Interviewer: The target is an HPF/RaiA family ribosome-associated protein from Neiella: MLIVLQSAGAPLTPSLEDYIRRRINFSLARFSNEVRKIKVRVSDTAGAGGSYVKRCLIKVSLKNNADVTIEDVQDKAVLAVDRAAHRAKKTLLRRLTQRRRKNRFQGSRFSHSAA

The starting nanobody, numbered sequentially along its chain, is: DVQLVESGGGLVQAGGSLRVSCAASGRTSDINLMGWFRQAPGKEREFVAAIRWGYGITYYADSVKGRFTISRDSAKNTVYLQMNSLKPEDTAVYYCAASEEKVLRIKDLPQLEYYWGQGTQVTVSS

In silico complex, binder last:
């Protein structure tokens, strides 16, 4: 499952990168056959009243469905990641467990062209 | 938004060395990864080397490990590729690449969204 990370403002620490990896796999790996790519963007933003908050955006690109985009804002990055991952899982469950379309997916095998 | 300018390409004899560089300008504060790809005539563009901006972790294609070294000067927003023990099969256009994304696995590096430089020709004669 392809996971890409992005930051705006402060760079991601190695510990936060590892946390994001574990949390995304825990929440979303069950959908790996349906997922082309997961982008996780963490950014700093100013909150109301002058406090700093963290924004986590998770964009899930699906092979045969419209993208799922979740954005969550919390006081701490770990909380924003947790909440966004949970909400992405719920949205994916709702989207992908509906059986109104045939379960045949025409996705190609993922390329392993990395050197 | 991000502009990349390569320099340092040229003609060199087999066994020789060459250093190429790439300077990034524009909106560079969100760059997480810079590196190099190459494309020989009639072949697909392939990954060569990359360096992560935060902690300087480096990645190399197997075909260049031990011969090429990627490095950076973060003050100048510049990456360098030192190419030693060059072979005729290293002949290609070398493209600087920068991404606001990073991956957790080296095999996923070609899948990132990249800004691209114009390319610099490296020719290795026998």

Designer: All structures and binding changes here are computed predictions, not laboratory measurements.

Interviewer: The first mutant is Y55→I, in the nanobody's CDR2. What happens?

Designer: It is predicted to bind worse. Y55 rests against the target's P14, and with isoleucine the complex has no reliable placement. Aromatic rings often stack well on proline, which a branched aliphatic side chain may not reproduce.

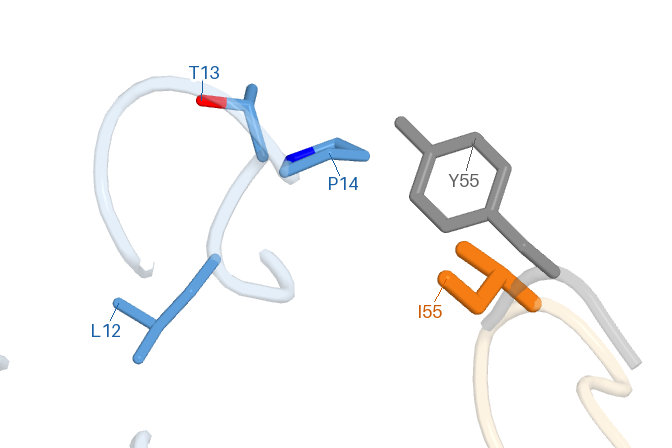
Y55→I near target L12, T13 and P14, with the old side chain gray, the new one orange and target residues blue. In every panel, a dashed line is a polar contact in that particular model; only those that persist from model to model count as bonds in the text.

Interviewer: What about I106→S with E113→M, both in CDR3?

Designer: This pair is also predicted to bind worse. I106 has no consistent target contact, while E113 forms a salt bridge with the target's K37 that methionine cannot make. The mutant's position on the target is uncertain, and neither substitution can be singled out.

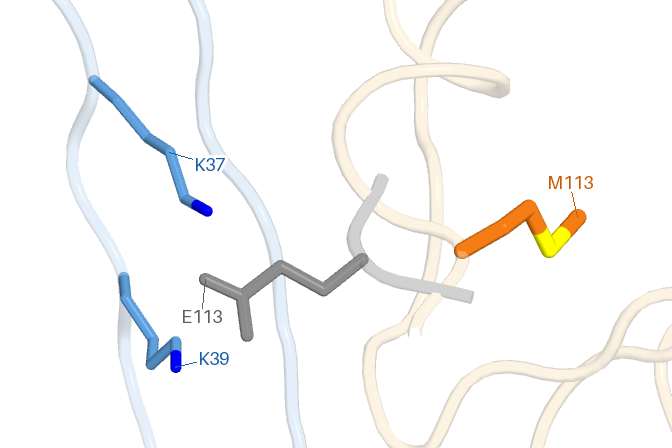
E113→M near target K37 and K39, with the mutant overlaid on the earlier pose.

Interviewer: And Y55→H?

Designer: Predicted binding is worse, again without a dependable pose. Histidine is aromatic, but smaller and more polar than tyrosine. Together with the isoleucine result, this suggests that the target's P14 suits a broader ring.

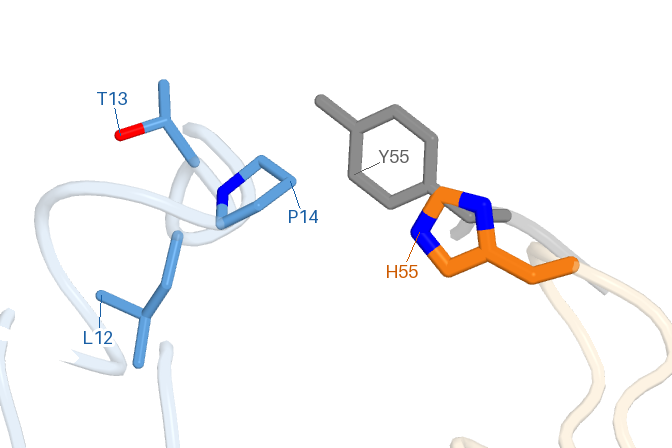
Y55→H beside target L12, T13 and P14.

Interviewer: How does D30→W in CDR1 fare?

Designer: It is expected to bind worse. D30 only grazes the target's A8, and the tryptophan mutant finds no clear docking position. The bulky ring may fit poorly at this edge, but so faint a contact explains little.

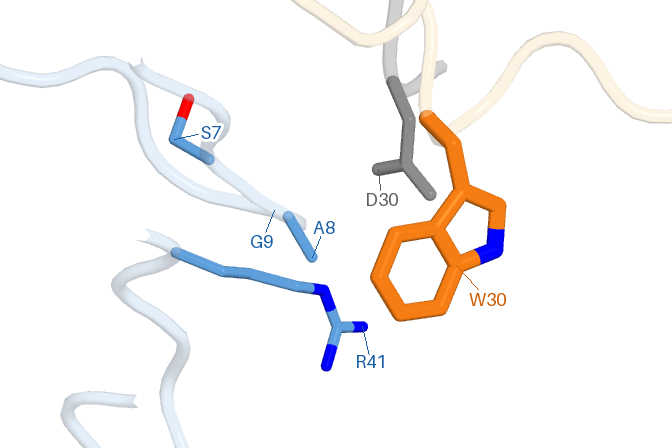
D30→W near target S7, A8, G9 and R41.

Interviewer: What does L104→F do in CDR3?

Designer: It is predicted to bind better and becomes the running best. Leucine touches the target's L5 and R21, and phenylalanine adds I3 and E17. The larger ring plausibly fills more of the space between strand and helix, where the carbon stems of charged residues also offer greasy surface. The gain comes even though the binder's E101 and E113 lose their salt bridges to target K37.

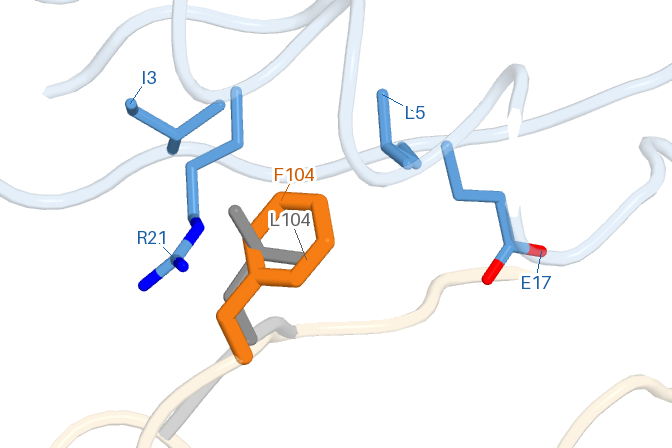
L104→F among target I3, L5, E17 and R21.

Interviewer: Then F104→T, at the same position?

Designer: The prediction is for far worse binding, so phenylalanine stays. Its packing across the target's I3, L5, E17 and R21 gives way to an unresolved pose. Threonine is probably too short and polar to bridge those residues.

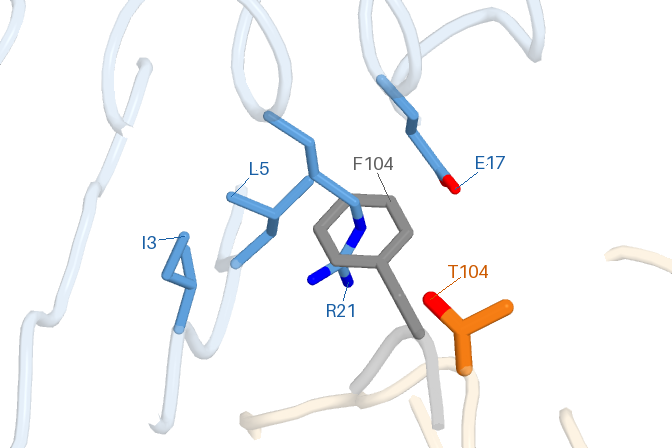
F104→T among target I3, L5, E17 and R21.

Interviewer: How about N32→R in CDR1 together with G54→R in CDR2?

Designer: The pair is predicted to bind better, and both arginines join the running best. Neither original residue has a lasting target contact. R32 now hydrogen-bonds to the backbone of the target's S7 and G9 and to the S7 side chain, and both arginines lie against target P11. Arginine's reach and multiple hydrogen-bond donors seem suited to this loop, though this mutant cannot apportion the credit.

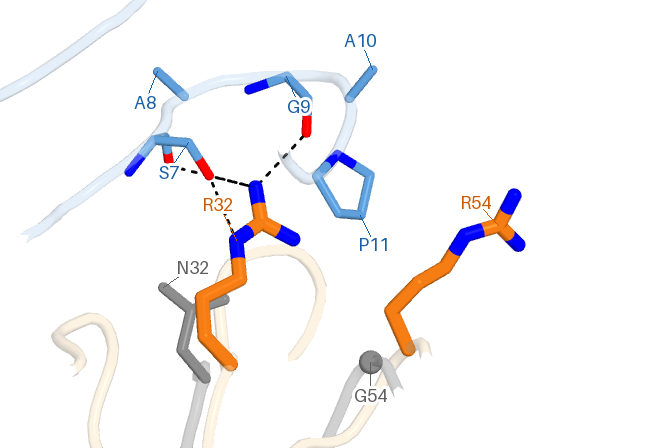
N32→R and G54→R along target S7, A8, G9, A10 and P11.

Interviewer: What comes of F104→S?

Designer: It is modelled to bind worse than the running best. Serine keeps contact with the target's R21 but loses I3, L5 and E17, consistent with a need for bulk here. The contacts don't explain why the drop is smaller than with threonine, and the surrounding design has changed since then.

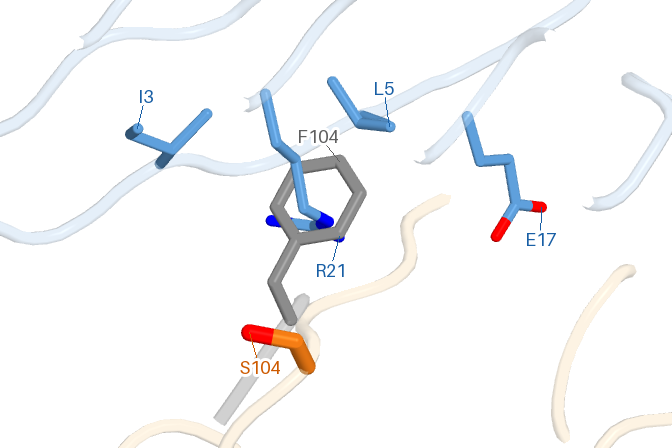
F104→S among target I3, L5, E17 and R21.

Interviewer: And K102→L, in CDR3?

Designer: Binding is predicted to be better, so L102 is carried forward. The lysine's packing and salt bridge with target E17 disappear, while the main-chain hydrogen bond to target L5 remains. Elsewhere, the binder's Y55 gains a hydrogen bond to the backbone of target L12. Leucine may let the loops settle more favorably, but its own contacts don't account for the gain.

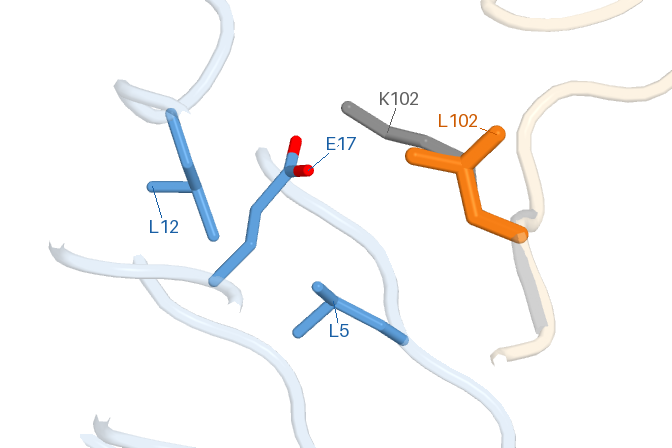
K102→L near target L5, L12 and E17.

Interviewer: What follows from R32→Y with D108→N, in CDR1 and CDR3?

Designer: That mutant is predicted to bind far worse. Tyrosine lies against the target's Q6, giving up arginine's contacts with S7, G9 and P11, and the binder's E100 loses a hydrogen bond to Q6. N108 touches target L2 just as D108 does. The lost hydrogen bonds point toward position 32, although removing the charge at 108 could also matter.

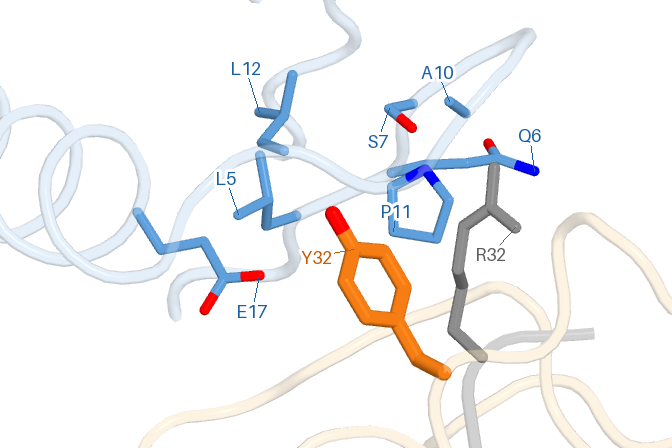
R32→Y near target L5, Q6, S7, A10, P11, L12 and E17.

Interviewer: What about R52→I, in CDR2?

Designer: Far worse binding is predicted here too. R52 forms a salt bridge with the target's E17, whereas isoleucine makes no persistent contact. With K102 already replaced, this probably removes the acid's remaining charged partner on the binder.

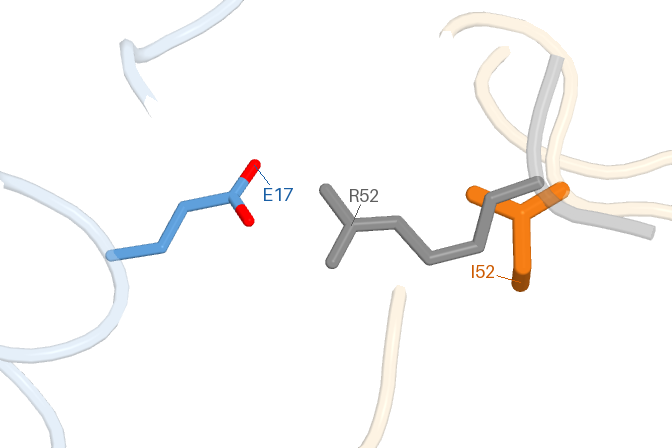
R52→I beside target E17.

Interviewer: Suppose L102→V and F104→Y come together?

Designer: They are predicted to bind about the same, and the running best is unchanged. Valine keeps the main-chain bond to target L5 and also packs against it. Tyrosine covers the same target residues as phenylalanine and adds hydrogen bonds to the backbone of E17 and R21. These may merely repay the cost of taking its hydroxyl out of water.

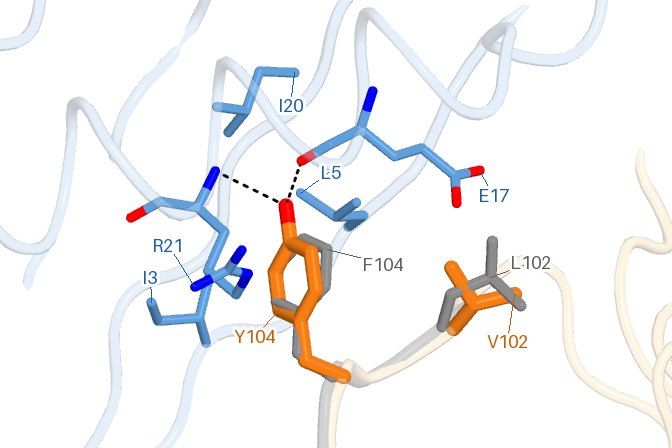
F104→Y and L102→V near target I3, L5, E17, I20 and R21.

Interviewer: And F104→S again, now with L102 present?

Designer: Once more it is predicted to bind worse. Serine reaches only the target's R21, and the binder's Y55 loses its bond to the backbone of target L12. The ring at 104 may therefore help position other parts of the interface.

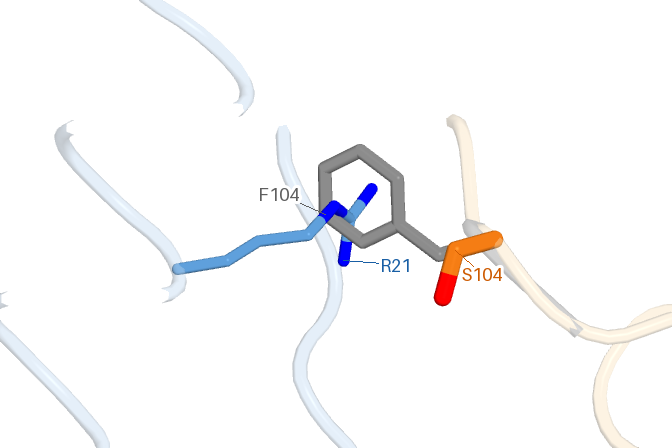
F104→S beside target R21, with the earlier binder overlaid on the new pose.

Interviewer: How does Y55→I fare alongside L112→T in CDR3?

Designer: The combination is expected to bind far worse. In the running best, Y55 engages the target's L12 and P14, and L112 sits against target V4. The mutant has no trustworthy pose. Y55→I is unfavorable alone in the starting design, so the cost of the smaller, more polar threonine remains unknown.

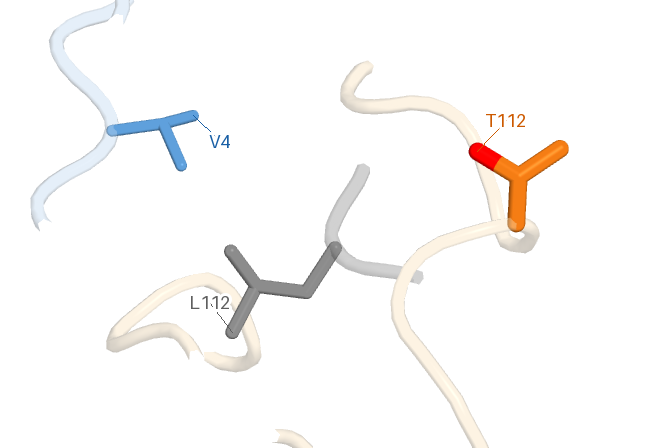
L112→T beside target V4, with the mutant overlaid on the earlier pose.

Interviewer: What about L102→V by itself?

Designer: Predicted binding is essentially unchanged, and leucine stays. Valine preserves the main-chain hydrogen bond to target L5, and its added packing there brings no clear benefit. That bond needs no particular side chain, which may explain why either hydrophobic residue serves.

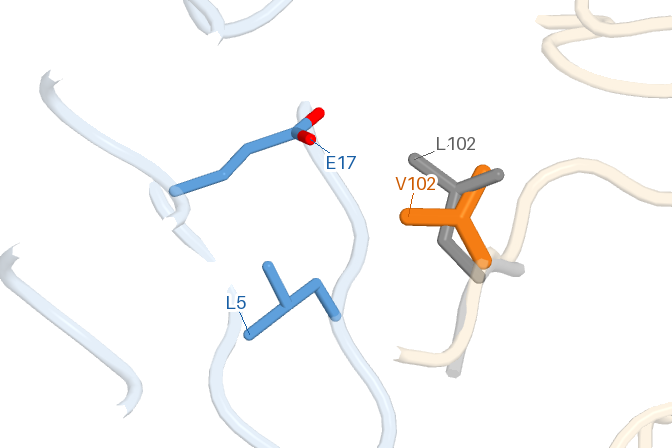
L102→V near target L5 and E17.

Interviewer: And R32→N, restoring the starting residue?

Designer: The reversion is predicted to bind worse. Asparagine only brushes the target's S7, losing the hydrogen bonds to S7 and G9 and the packing on P11, presumably because it is too short. This shows that R32 contributes in its own right, while R54's share remains untested.

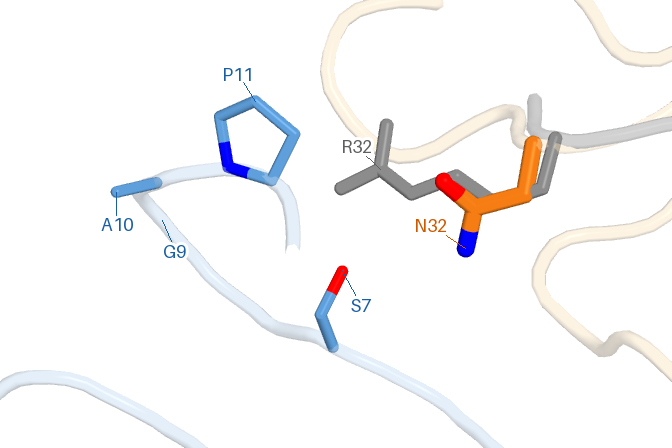
R32→N near target S7, G9, A10 and P11.

Interviewer: Which design is best overall?

Designer: The one carrying N32→R, G54→R, K102→L and L104→F. It is predicted to bind far better than the start, with a confidently modelled interface: DVQLVESGGGLVQAGGSLRVSCAASGRTSDIRLMGWFRQAPGKEREFVAAIRWRYGITYYADSVKGRFTISRDSAKNTVYLQMNSLKPEDTAVYYCAASEELVFRIKDLPQLEYYWGQGTQVTVSS

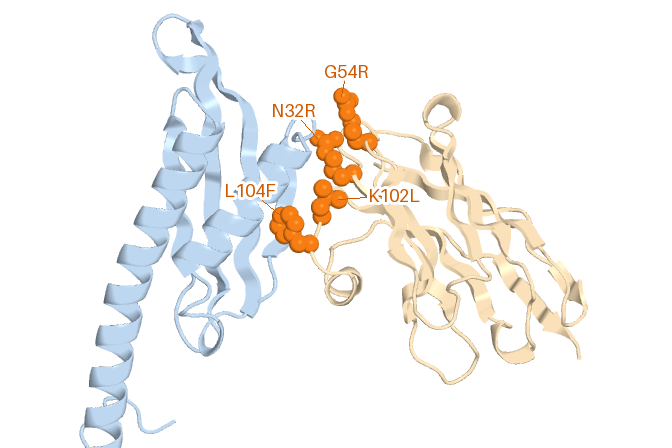
The whole final complex, with the target pale blue, the binder pale orange and side chains that differ from the start as orange spheres.

Interviewer: So what does this target want from a binder?

Designer: The predictions favor a large aromatic residue at binder position 104, spanning the target's I3, L5, E17 and R21. They favor arginine at 32 to hydrogen-bond with target S7 and G9, arginine at 52 to pair with target E17, and tyrosine at 55 against target L12 and P14. At 102, leucine or valine serves, with the main chain bonded to target L5.

Around that core, binder R54 lies on target P11, E100 bonds to target Q6, and E101 pairs with target K39. Binder E101 and L112 cover target V4, while D108 and Q111 cover target L2. None of these supporting residues is tested alone.

The predictions disfavor small polar residues at 104, asparagine at 32, isoleucine at 52, isoleucine or histidine at 55, and tryptophan at 30. They also caution against preserving every salt bridge: those to target K37 and the one from binder K102 disappear as predicted binding improves, whereas the one from R52 appears important.